User: The target is a bacterial glutaredoxin: MQPVTLYATATCPYCHRAEQLLAQKGVADVTLIRVDLDADARQRMVTVTGRRTVPQIFVGDTHVGGYDDLAALERAGKLDLLLAGA

The starting binder is a nanobody, numbered sequentially along its chain: QVQLVESGGGLVQAEGSLRLSCLVSGDVKYYISMGWYRQAPGKQREFVARINFYDGTYYADSVRGRFTISKDNSKKTLYLQMGSLQPEDTAVYYCRLKIRNYYWGQGTQVTVSS

Backbone model:
């Protein structure tokens, strides 16, 4: 299973929805990066995604996007393949 | 501008070891991952190993247990320690950096003789 990274803040509802979806998919080990606690992490998120908003989700090296992008992959039946490394 | 320069390749006998280095130049503070890929003659380039910004490491099944990826951020250098080398490991080895775009080195030849 590919590692999952989630950029988030404490008060972000879509970040919580992303966590819930990943848990429903059986992802046990999500690396949570709190950009509200670490200004360096926020700068890194902007550099590697070109986006200033949370959530931002990575599966391995693949930038999925935000919650809506993650949910769209799940609805299309593609999220399991991405998590498996396909 | 970002440049990657590999070194450390060469000719080695089977069961031998080599250490590859990849020097990253340019203004690179943040990235997703650095990794090694290889391409043998007549084959597609294939994943070897990857290390992410937070030191998580990932290996192709064919090299797990024999190769070790590491990095030294102060020297801006990525390493691949290759042990128990076999003729099937013969390839050009490429360093890759992922930020938003991919950056590739020019490659270094590794040849393992039987």
């Amino acid at each position: 299973m590919q590692p999952v990274t989630l950029y988030a803040t404490a008060t972000c509802p879509y970040c919580h929805r992303a966590e819930q979806l990943l848990a429903q998919k059986g992802v046990a080990d999500v690396t949570l990066i709190r950009v509200d606690l670490d200004a360096d992490a926020r700068q890194r998120m902007v550099t590697v995604t070109g986006r200033r908003t949370v959530p931002q989700i990575f599966v391995g090296d693949t930038h999925v996007g935000g919650y809506d992008d993650l949910a769209a992959l799940e609805r299309a039946g593609k999220l399991d393949l991405l998590l498996a490394g396909a | 501008q970002v440049q990657l320069v590999e070194s450390g390749g060469g000719l080695v006998q089977a069961e031998g070891s080599l250490r590859l280095s990849c020097l990253v130049s340019g203004d690179v503070k943040y990235y997703i991952s650095m990794g090694w890929y290889r391409q043998a003659p007549g084959k597609q380039r294939e994943f070897v190993a990857r290390i992410n910004f937070y030191d998580g490491t990932y290996y192709a099944d064919s090299v797990r247990g024999r190769f070790t990826i590491s990095k030294d951020n102060s020297k801006k250098t990525l390493y691949l320690q290759m042990g128990s080398l076999q003729p099937e490991d013969t390839a050009v080895y490429y360093c890759r950096l992922k930020i938003r775009n991919y950056y590739w080195g020019q490659g270094t030849q590794v040849t393992v003789s039987s």

Where does it sit?

Reply: It spans a target helix bearing D40, Q43, R44, T47, V48 and T49, strand residues I33 and F58, and loop residues P3, G50 and D61. Nothing here is assayed: every structure and effect on binding is a model's prediction. Each candidate is compared with the template, the best design so far. Mutations always refer to the binder.

User: Binder K29, in CDR1, forms a salt bridge with target D40, and R50, in CDR2, forms one with target D61. Does K29N/R50K weaken or strengthen binding?

Reply: It probably weakens predicted binding, so the template stays. K50 keeps the bridge and hydrogen-bonds to target Q2, but N29 finds no steady partner, and binder Y30 loses its hold on D40 and some contact with Q43. Removing the charge at 29 may unsettle CDR1.

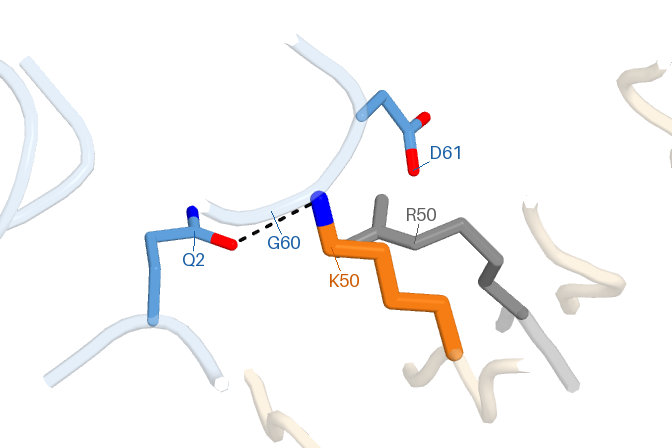
R50K beside target Q2, G60 and D61, with the old side chain gray, the new one orange and target residues blue. These views use one predicted model apiece and draw its polar contacts as dashes; the discussion ignores those that don't recur across predictions.

User: CDR1's I32 rests against target V48, F58 and D61, and CDR2's F53 against target R44. Tell me whether I32L/F53L affects binding.

Reply: It seems to: predicted binding weakens, and the template stands. L53 still meets R44, while L32 keeps F58 and D61 but loses V48. Leucine branches farther from the backbone than isoleucine, which may fit this hydrophobic patch less well.

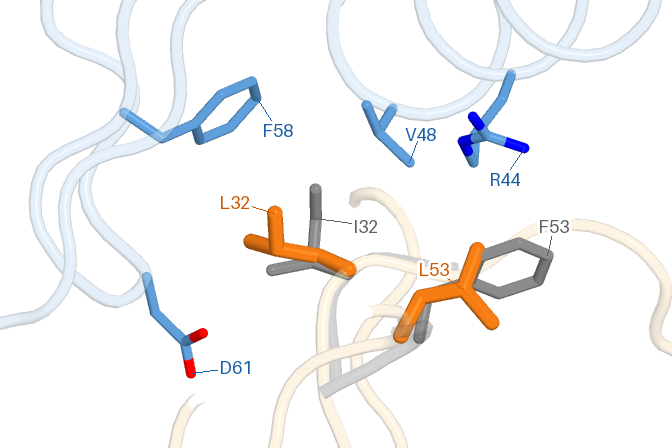
I32L/F53L with target R44, V48, F58 and D61.

User: Binder V28 has no steady contact, Y54 lies against target I33 and R44, and CDR3's R100 lies along target V48, T49 and G50. Explain what V28I/Y54N/R100Y does to binding.

Reply: It severely impairs predicted binding and is dropped. No reliable pose emerges, so there are no new contacts to interpret. Disturbing two separate patches at once may be too much.

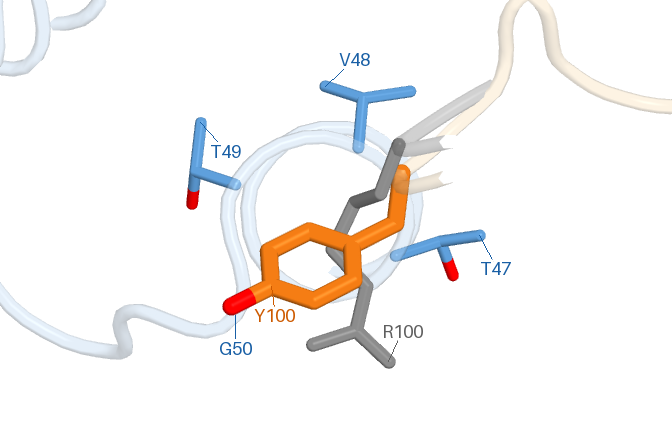
R100Y near target T47 to G50.

User: Binder R50 pairs with target D61, F53 touches target R44, and R100 covers target V48 to G50. Is binding lost with R50W/F53D/R100Y?

Reply: Yes, predicted binding declines sharply, and the template is kept. The model cannot place this candidate with confidence. Tryptophan cannot form the D61 salt bridge, one plausible cost among three changes.

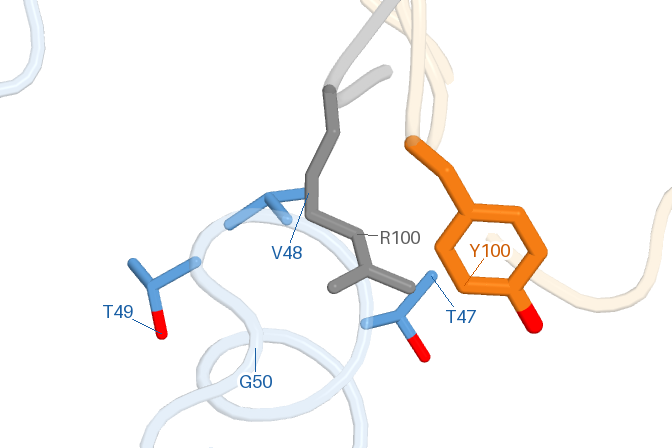
R100Y overlaid on the template's pose, by target T47 to G50.

User: Binder Y30 hydrogen-bonds to target D40 and Q43 and lies against R44 and T47. F53 touches target R44, and R100 target V48 to G50. If Y30W/F53L/R100H were made, would it lose grip?

Reply: Yes, its predicted grip would loosen greatly, so it is set aside. Its placement is uncertain. Tryptophan may be too bulky against the helix, or histidine too short to replace arginine.

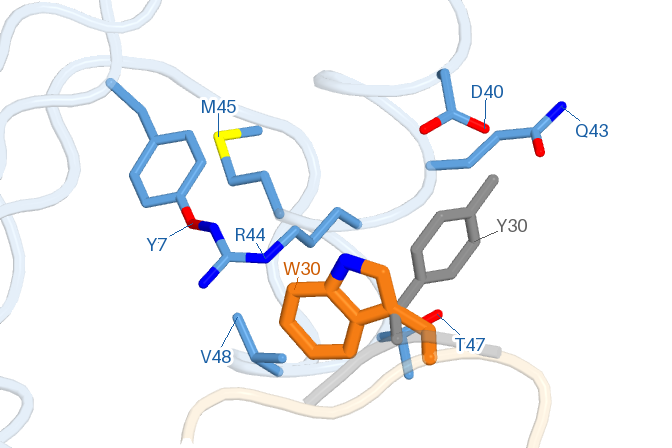
Y30W overlaid on the template's pose, by target D40, Q43, R44 and T47.

User: Binder Y30 holds the target helix, Y54 meets target I33 and R44, and R100 meets target V48 to G50. Give a verdict on Y30G/Y54S/R100P: tighter, looser, or same?

Reply: Far looser in the prediction, and not kept. No dependable complex forms. Three large contacting side chains shrink together, which likely removes much of the binding surface.

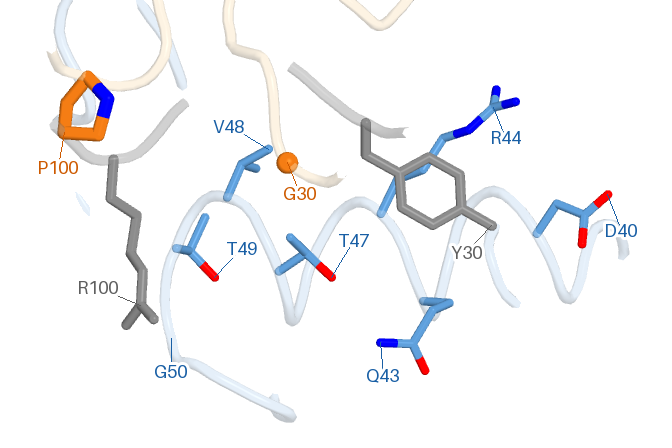
Y30G/R100P along target D40, Q43, R44 and T47 to G50.

User: Binder Y30 hydrogen-bonds to target D40 and Q43, while CDR3's I99 only grazes target T47 and V48. Does Y30F/I99P weaken or strengthen binding?

Reply: It greatly weakens predicted binding, so the template holds. The pose becomes unreliable. Phenylalanine lacks tyrosine's hydrogen-bonding hydroxyl, but proline could also distort CDR3, and this candidate cannot separate the two.

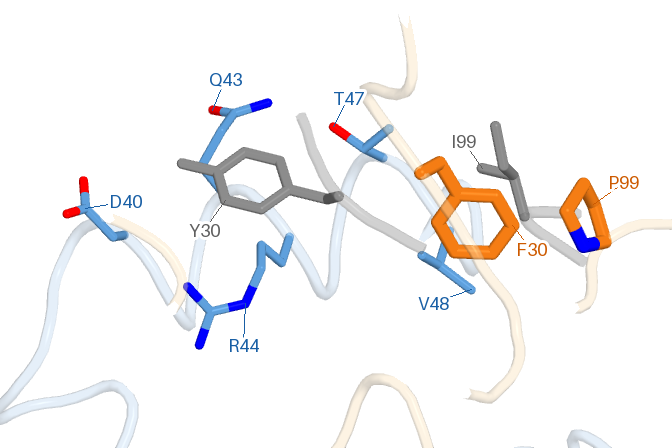
Y30F/I99P with target D40, Q43, R44, T47 and V48.

User: Binder Y31 brushes target V48, I99 brushes T47 and V48, and R100 rests on V48 to G50. Tell me whether Y31F/I99A/R100F affects binding.

Reply: It seems to: predicted binding weakens drastically, and the candidate is discarded. The model settles on no clear arrangement. R100 has the most contact to lose, though its neighbors may help shape the loops.

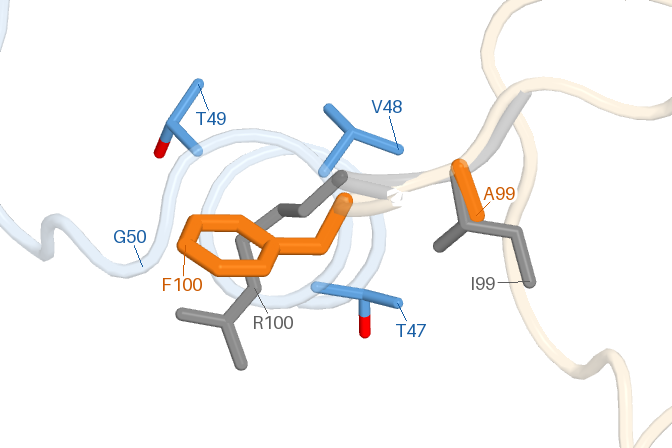
I99A/R100F overlaid on the template's pose, by target T47 to G50.

User: Binder K29 pairs with target D40, and R100 lies along target V48 to G50. Explain what K29I/R100Y does to binding.

Reply: It heavily impairs predicted binding, leaving the template in place. No convincing pose appears. Isoleucine cannot form a salt bridge, and a rigid ring may not follow the helix end as flexible arginine does.

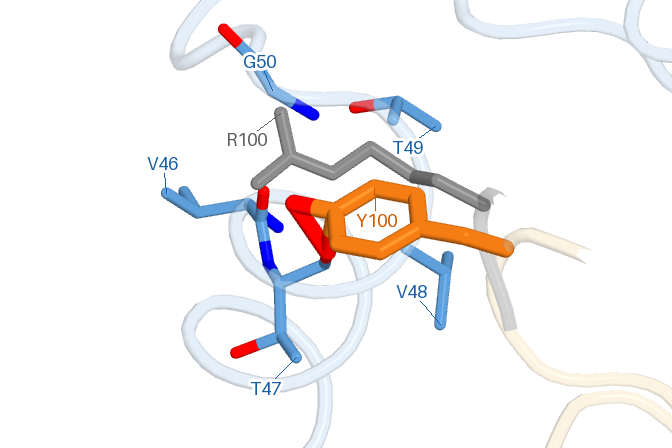
R100Y beside target V46 to G50.

User: CDR1's S33 hydrogen-bonds to target D61, and CDR2's G56 has no steady contact. Is binding lost with S33A/G56N?

Reply: No, the model predicts a gain, and this becomes the template. N56 rests on target P3 and hydrogen-bonds to target T31. A33 hardly reaches D61, but binder K98 gains a hydrogen bond to that residue's backbone. The likely benefit is a polar side chain where glycine offers none.

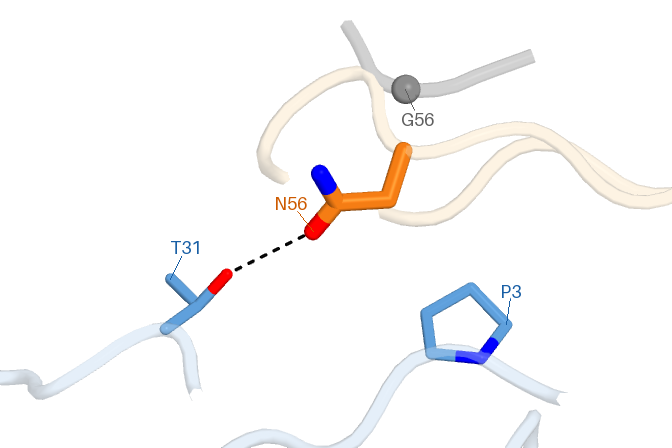
G56N with target P3 and T31.

User: In this template, binder Y30 hydrogen-bonds to target D40 and lies along the helix, while R50 hydrogen-bonds to target Q2 and touches D61. If Y30E/R50E were made, would it lose grip?

Reply: Yes, its predicted grip would loosen drastically, so neither mutation stays. The docking is uncertain. Each glutamate would sit near a target aspartate, making charge repulsion a likely cause.

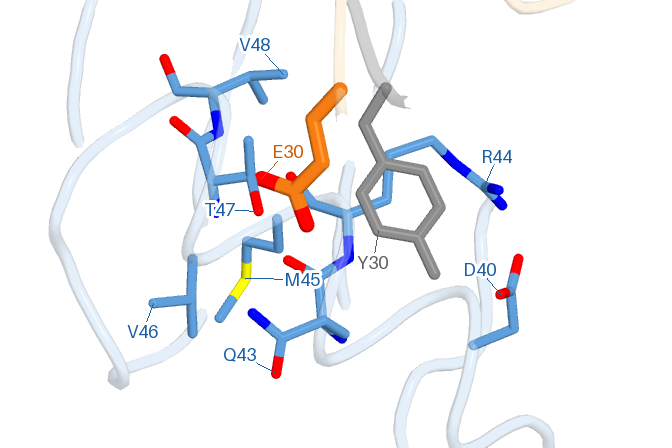
Y30E overlaid on the template's pose, by target D40, Q43, R44 and T47.

User: Binder I32 contacts target V48, F58 and D61, and A33 just grazes D61. Give a verdict on I32V/A33S: tighter, looser, or same?

Reply: Tighter, as modelled, and it becomes the template, retaining N56. V32 keeps V48 and F58 but leaves D61. The restored S33 hydrogen-bonds to D61 again, while binder K98 loses its backbone bond there. Valine branches like isoleucine, so it may preserve the hydrophobic fit while leaving D61 to polar partners.

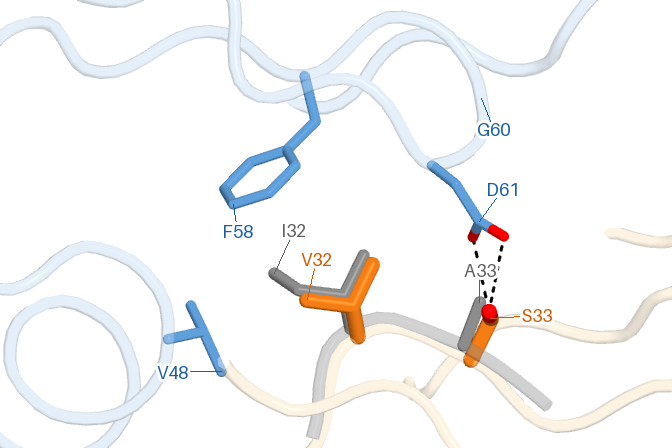
I32V/A33S with target V48, F58, G60 and D61.

User: Binder V32 touches target V48 and F58. CDR2's Y58 covers target M1, Q2 and P3 and hydrogen-bonds to target A84's backbone. CDR3's K98 touches target D61. Does V32I/Y58E/K98P weaken or strengthen binding?

Reply: It strongly weakens predicted binding and is dropped. No trustworthy pose remains. Isoleucine at 32 is tolerated in earlier templates, so suspicion falls on losing the ring at 58 or putting proline in CDR3.

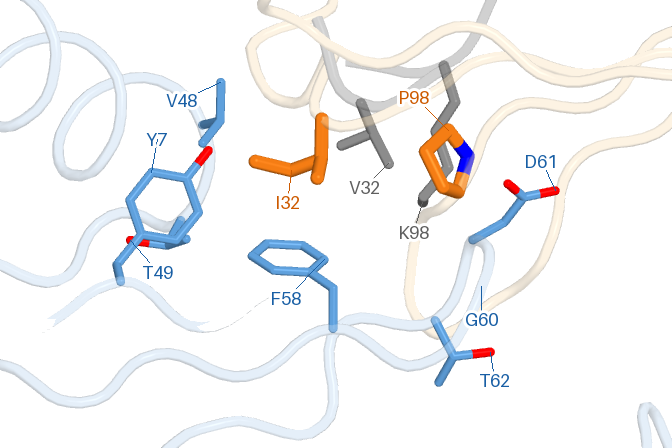
V32I/K98P near target V48, F58 and D61.

User: Binder F53 touches target R44. Y54 now contacts target T5, Y7, T31, I33 and R44, hydrogen-bonding to Y7 and R44. CDR3's R96 forms a salt bridge with target D61. Tell me whether F53M/Y54D/R96Y affects binding.

Reply: It seems to: predicted binding improves, and all three enter the template. M53 still touches R44, while D54 keeps T31 and forms a salt bridge with R44. Y96 hydrogen-bonds to D61, as binder Y102 now does too. Pairing R44 with an acid may outweigh the lost ring contacts, though no mutation is isolated.

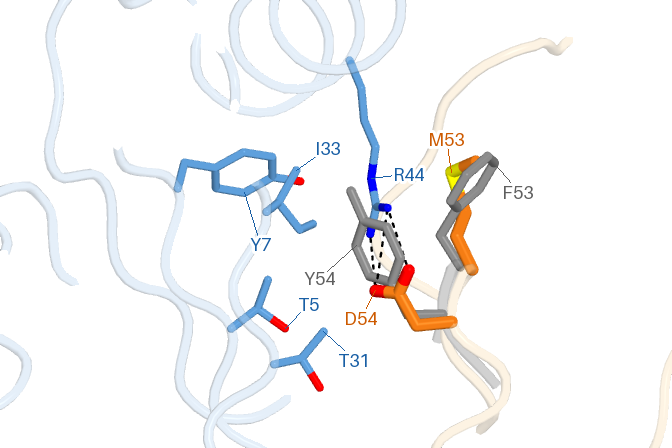
F53M/Y54D with target T5, Y7, T31, I33 and R44.

User: Binder R50 bonds to target Q2 and D61, and CDR3's Y102 hydrogen-bonds to D61 and rests against it. Explain what R50I/Y102N does to binding.

Reply: It badly impairs predicted binding, so the template is unchanged. The model finds no secure placement. Isoleucine removes D61's remaining salt bridge, and asparagine may be too short to replace tyrosine.

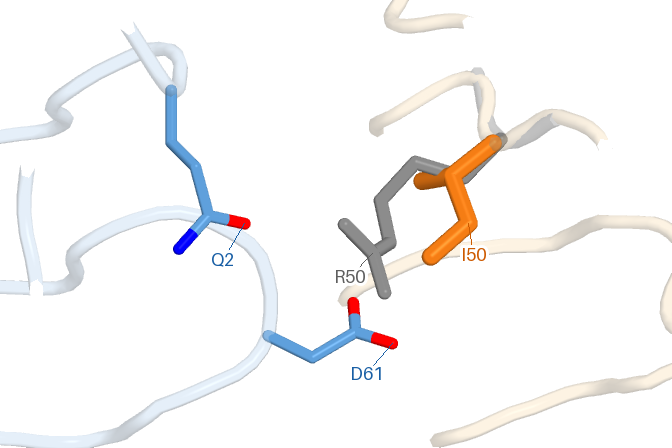
R50I overlaid on the template's pose, by target Q2 and D61.

User: Binder Y30 hydrogen-bonds to target D40 and lines the helix, Y31 skims target R44 and V48, and M53 touches R44. Is binding lost with Y30L/Y31F/M53I?

Reply: Yes, predicted binding declines steeply, and the candidate is not kept. Its pose is unresolved. Leucine supplies neither ring nor hydroxyl, consistent with position 30 needing both, though the other mutations may contribute.

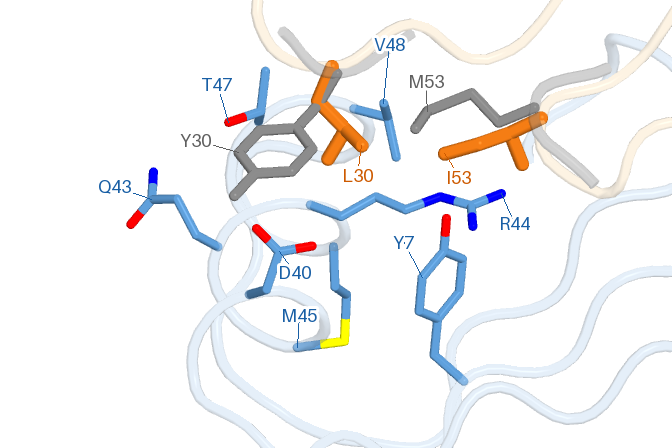
Y30L/M53I overlaid on the template's pose, by target D40, Q43, R44 and T47.

User: Binder Y58 covers target M1 to P3 and bonds to A84's backbone, while I99 lightly touches target T47 and V48. If Y58D/I99F were made, would it lose grip?

Reply: Yes, its predicted grip would loosen greatly, so the template stays. F99 sits more firmly on T47 and V48, but D58 keeps only P3. Binder D54 also loses target T31, and N56 loses P3. The ring at 58 may therefore steady much of CDR2.

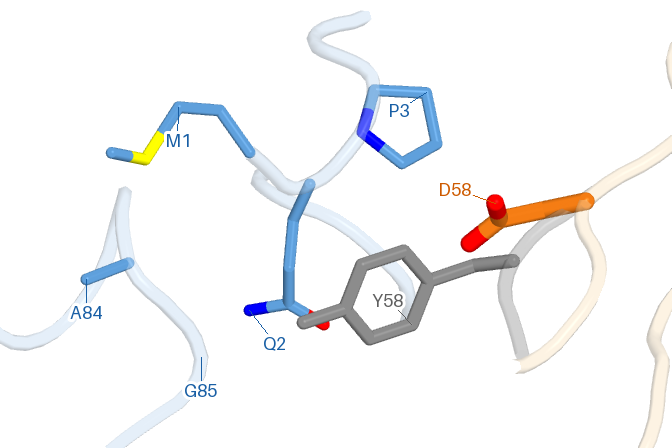
Y58D with target M1, Q2, P3, A84 and G85.

User: Binder D54 touches target T31 and pairs with R44, and Y96 hydrogen-bonds to target D61. Give a verdict on D54L/Y96H: tighter, looser, or same?

Reply: Much looser, as computed, and not adopted. No well-defined complex emerges. Leucine offers R44 no polar partner, and histidine may not reach D61 as tyrosine or arginine can.

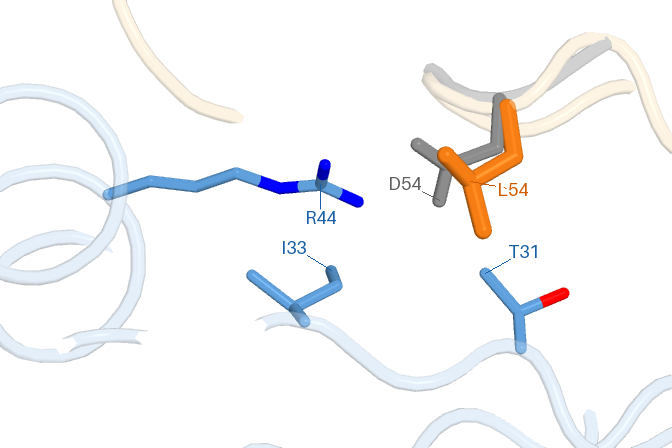
D54L overlaid on the template's pose, by target T31, I33 and R44.

User: Which design comes out best?

Reply: The one carrying I32V/F53M/Y54D/G56N/R96Y. Its modelled interface is confident, and its predicted binding is far better than the start's: QVQLVESGGGLVQAEGSLRLSCLVSGDVKYYVSMGWYRQAPGKQREFVARINMDDNTYYADSVRGRFTISKDNSKKTLYLQMGSLQPEDTAVYYCYLKIRNYYWGQGTQVTVSS

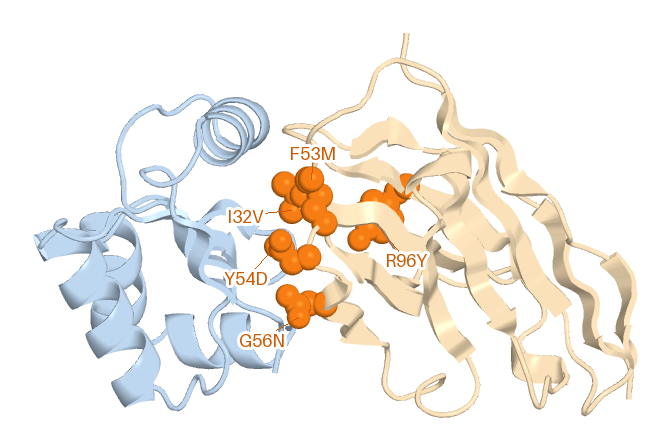
The whole final complex, target pale blue and binder pale orange, with side chains that differ from the start as orange spheres.

User: What does this target want from a binder?

Reply: The predictions favor complementary charges at three places: binder K29 against target D40, D54 against target R44, and R50 against target D61. Hydroxyls on binder S33, Y96 and Y102 further surround D61.

They also favor tyrosine at binder position 30 along the helix and at 58 over the target's N-terminus. Position 32 suits a small, branched hydrophobic side chain against target V48 and F58, and 56 a polar one reaching target T31. Methionine at 53 lies against target R44, and arginine at 100 follows the helix end.

They argue against acids facing target D40 or D61, prolines in CDR3, and replacing binder Y30, R50, Y58 or R100. Every candidate changes several residues, so these preferences are inferred from combinations.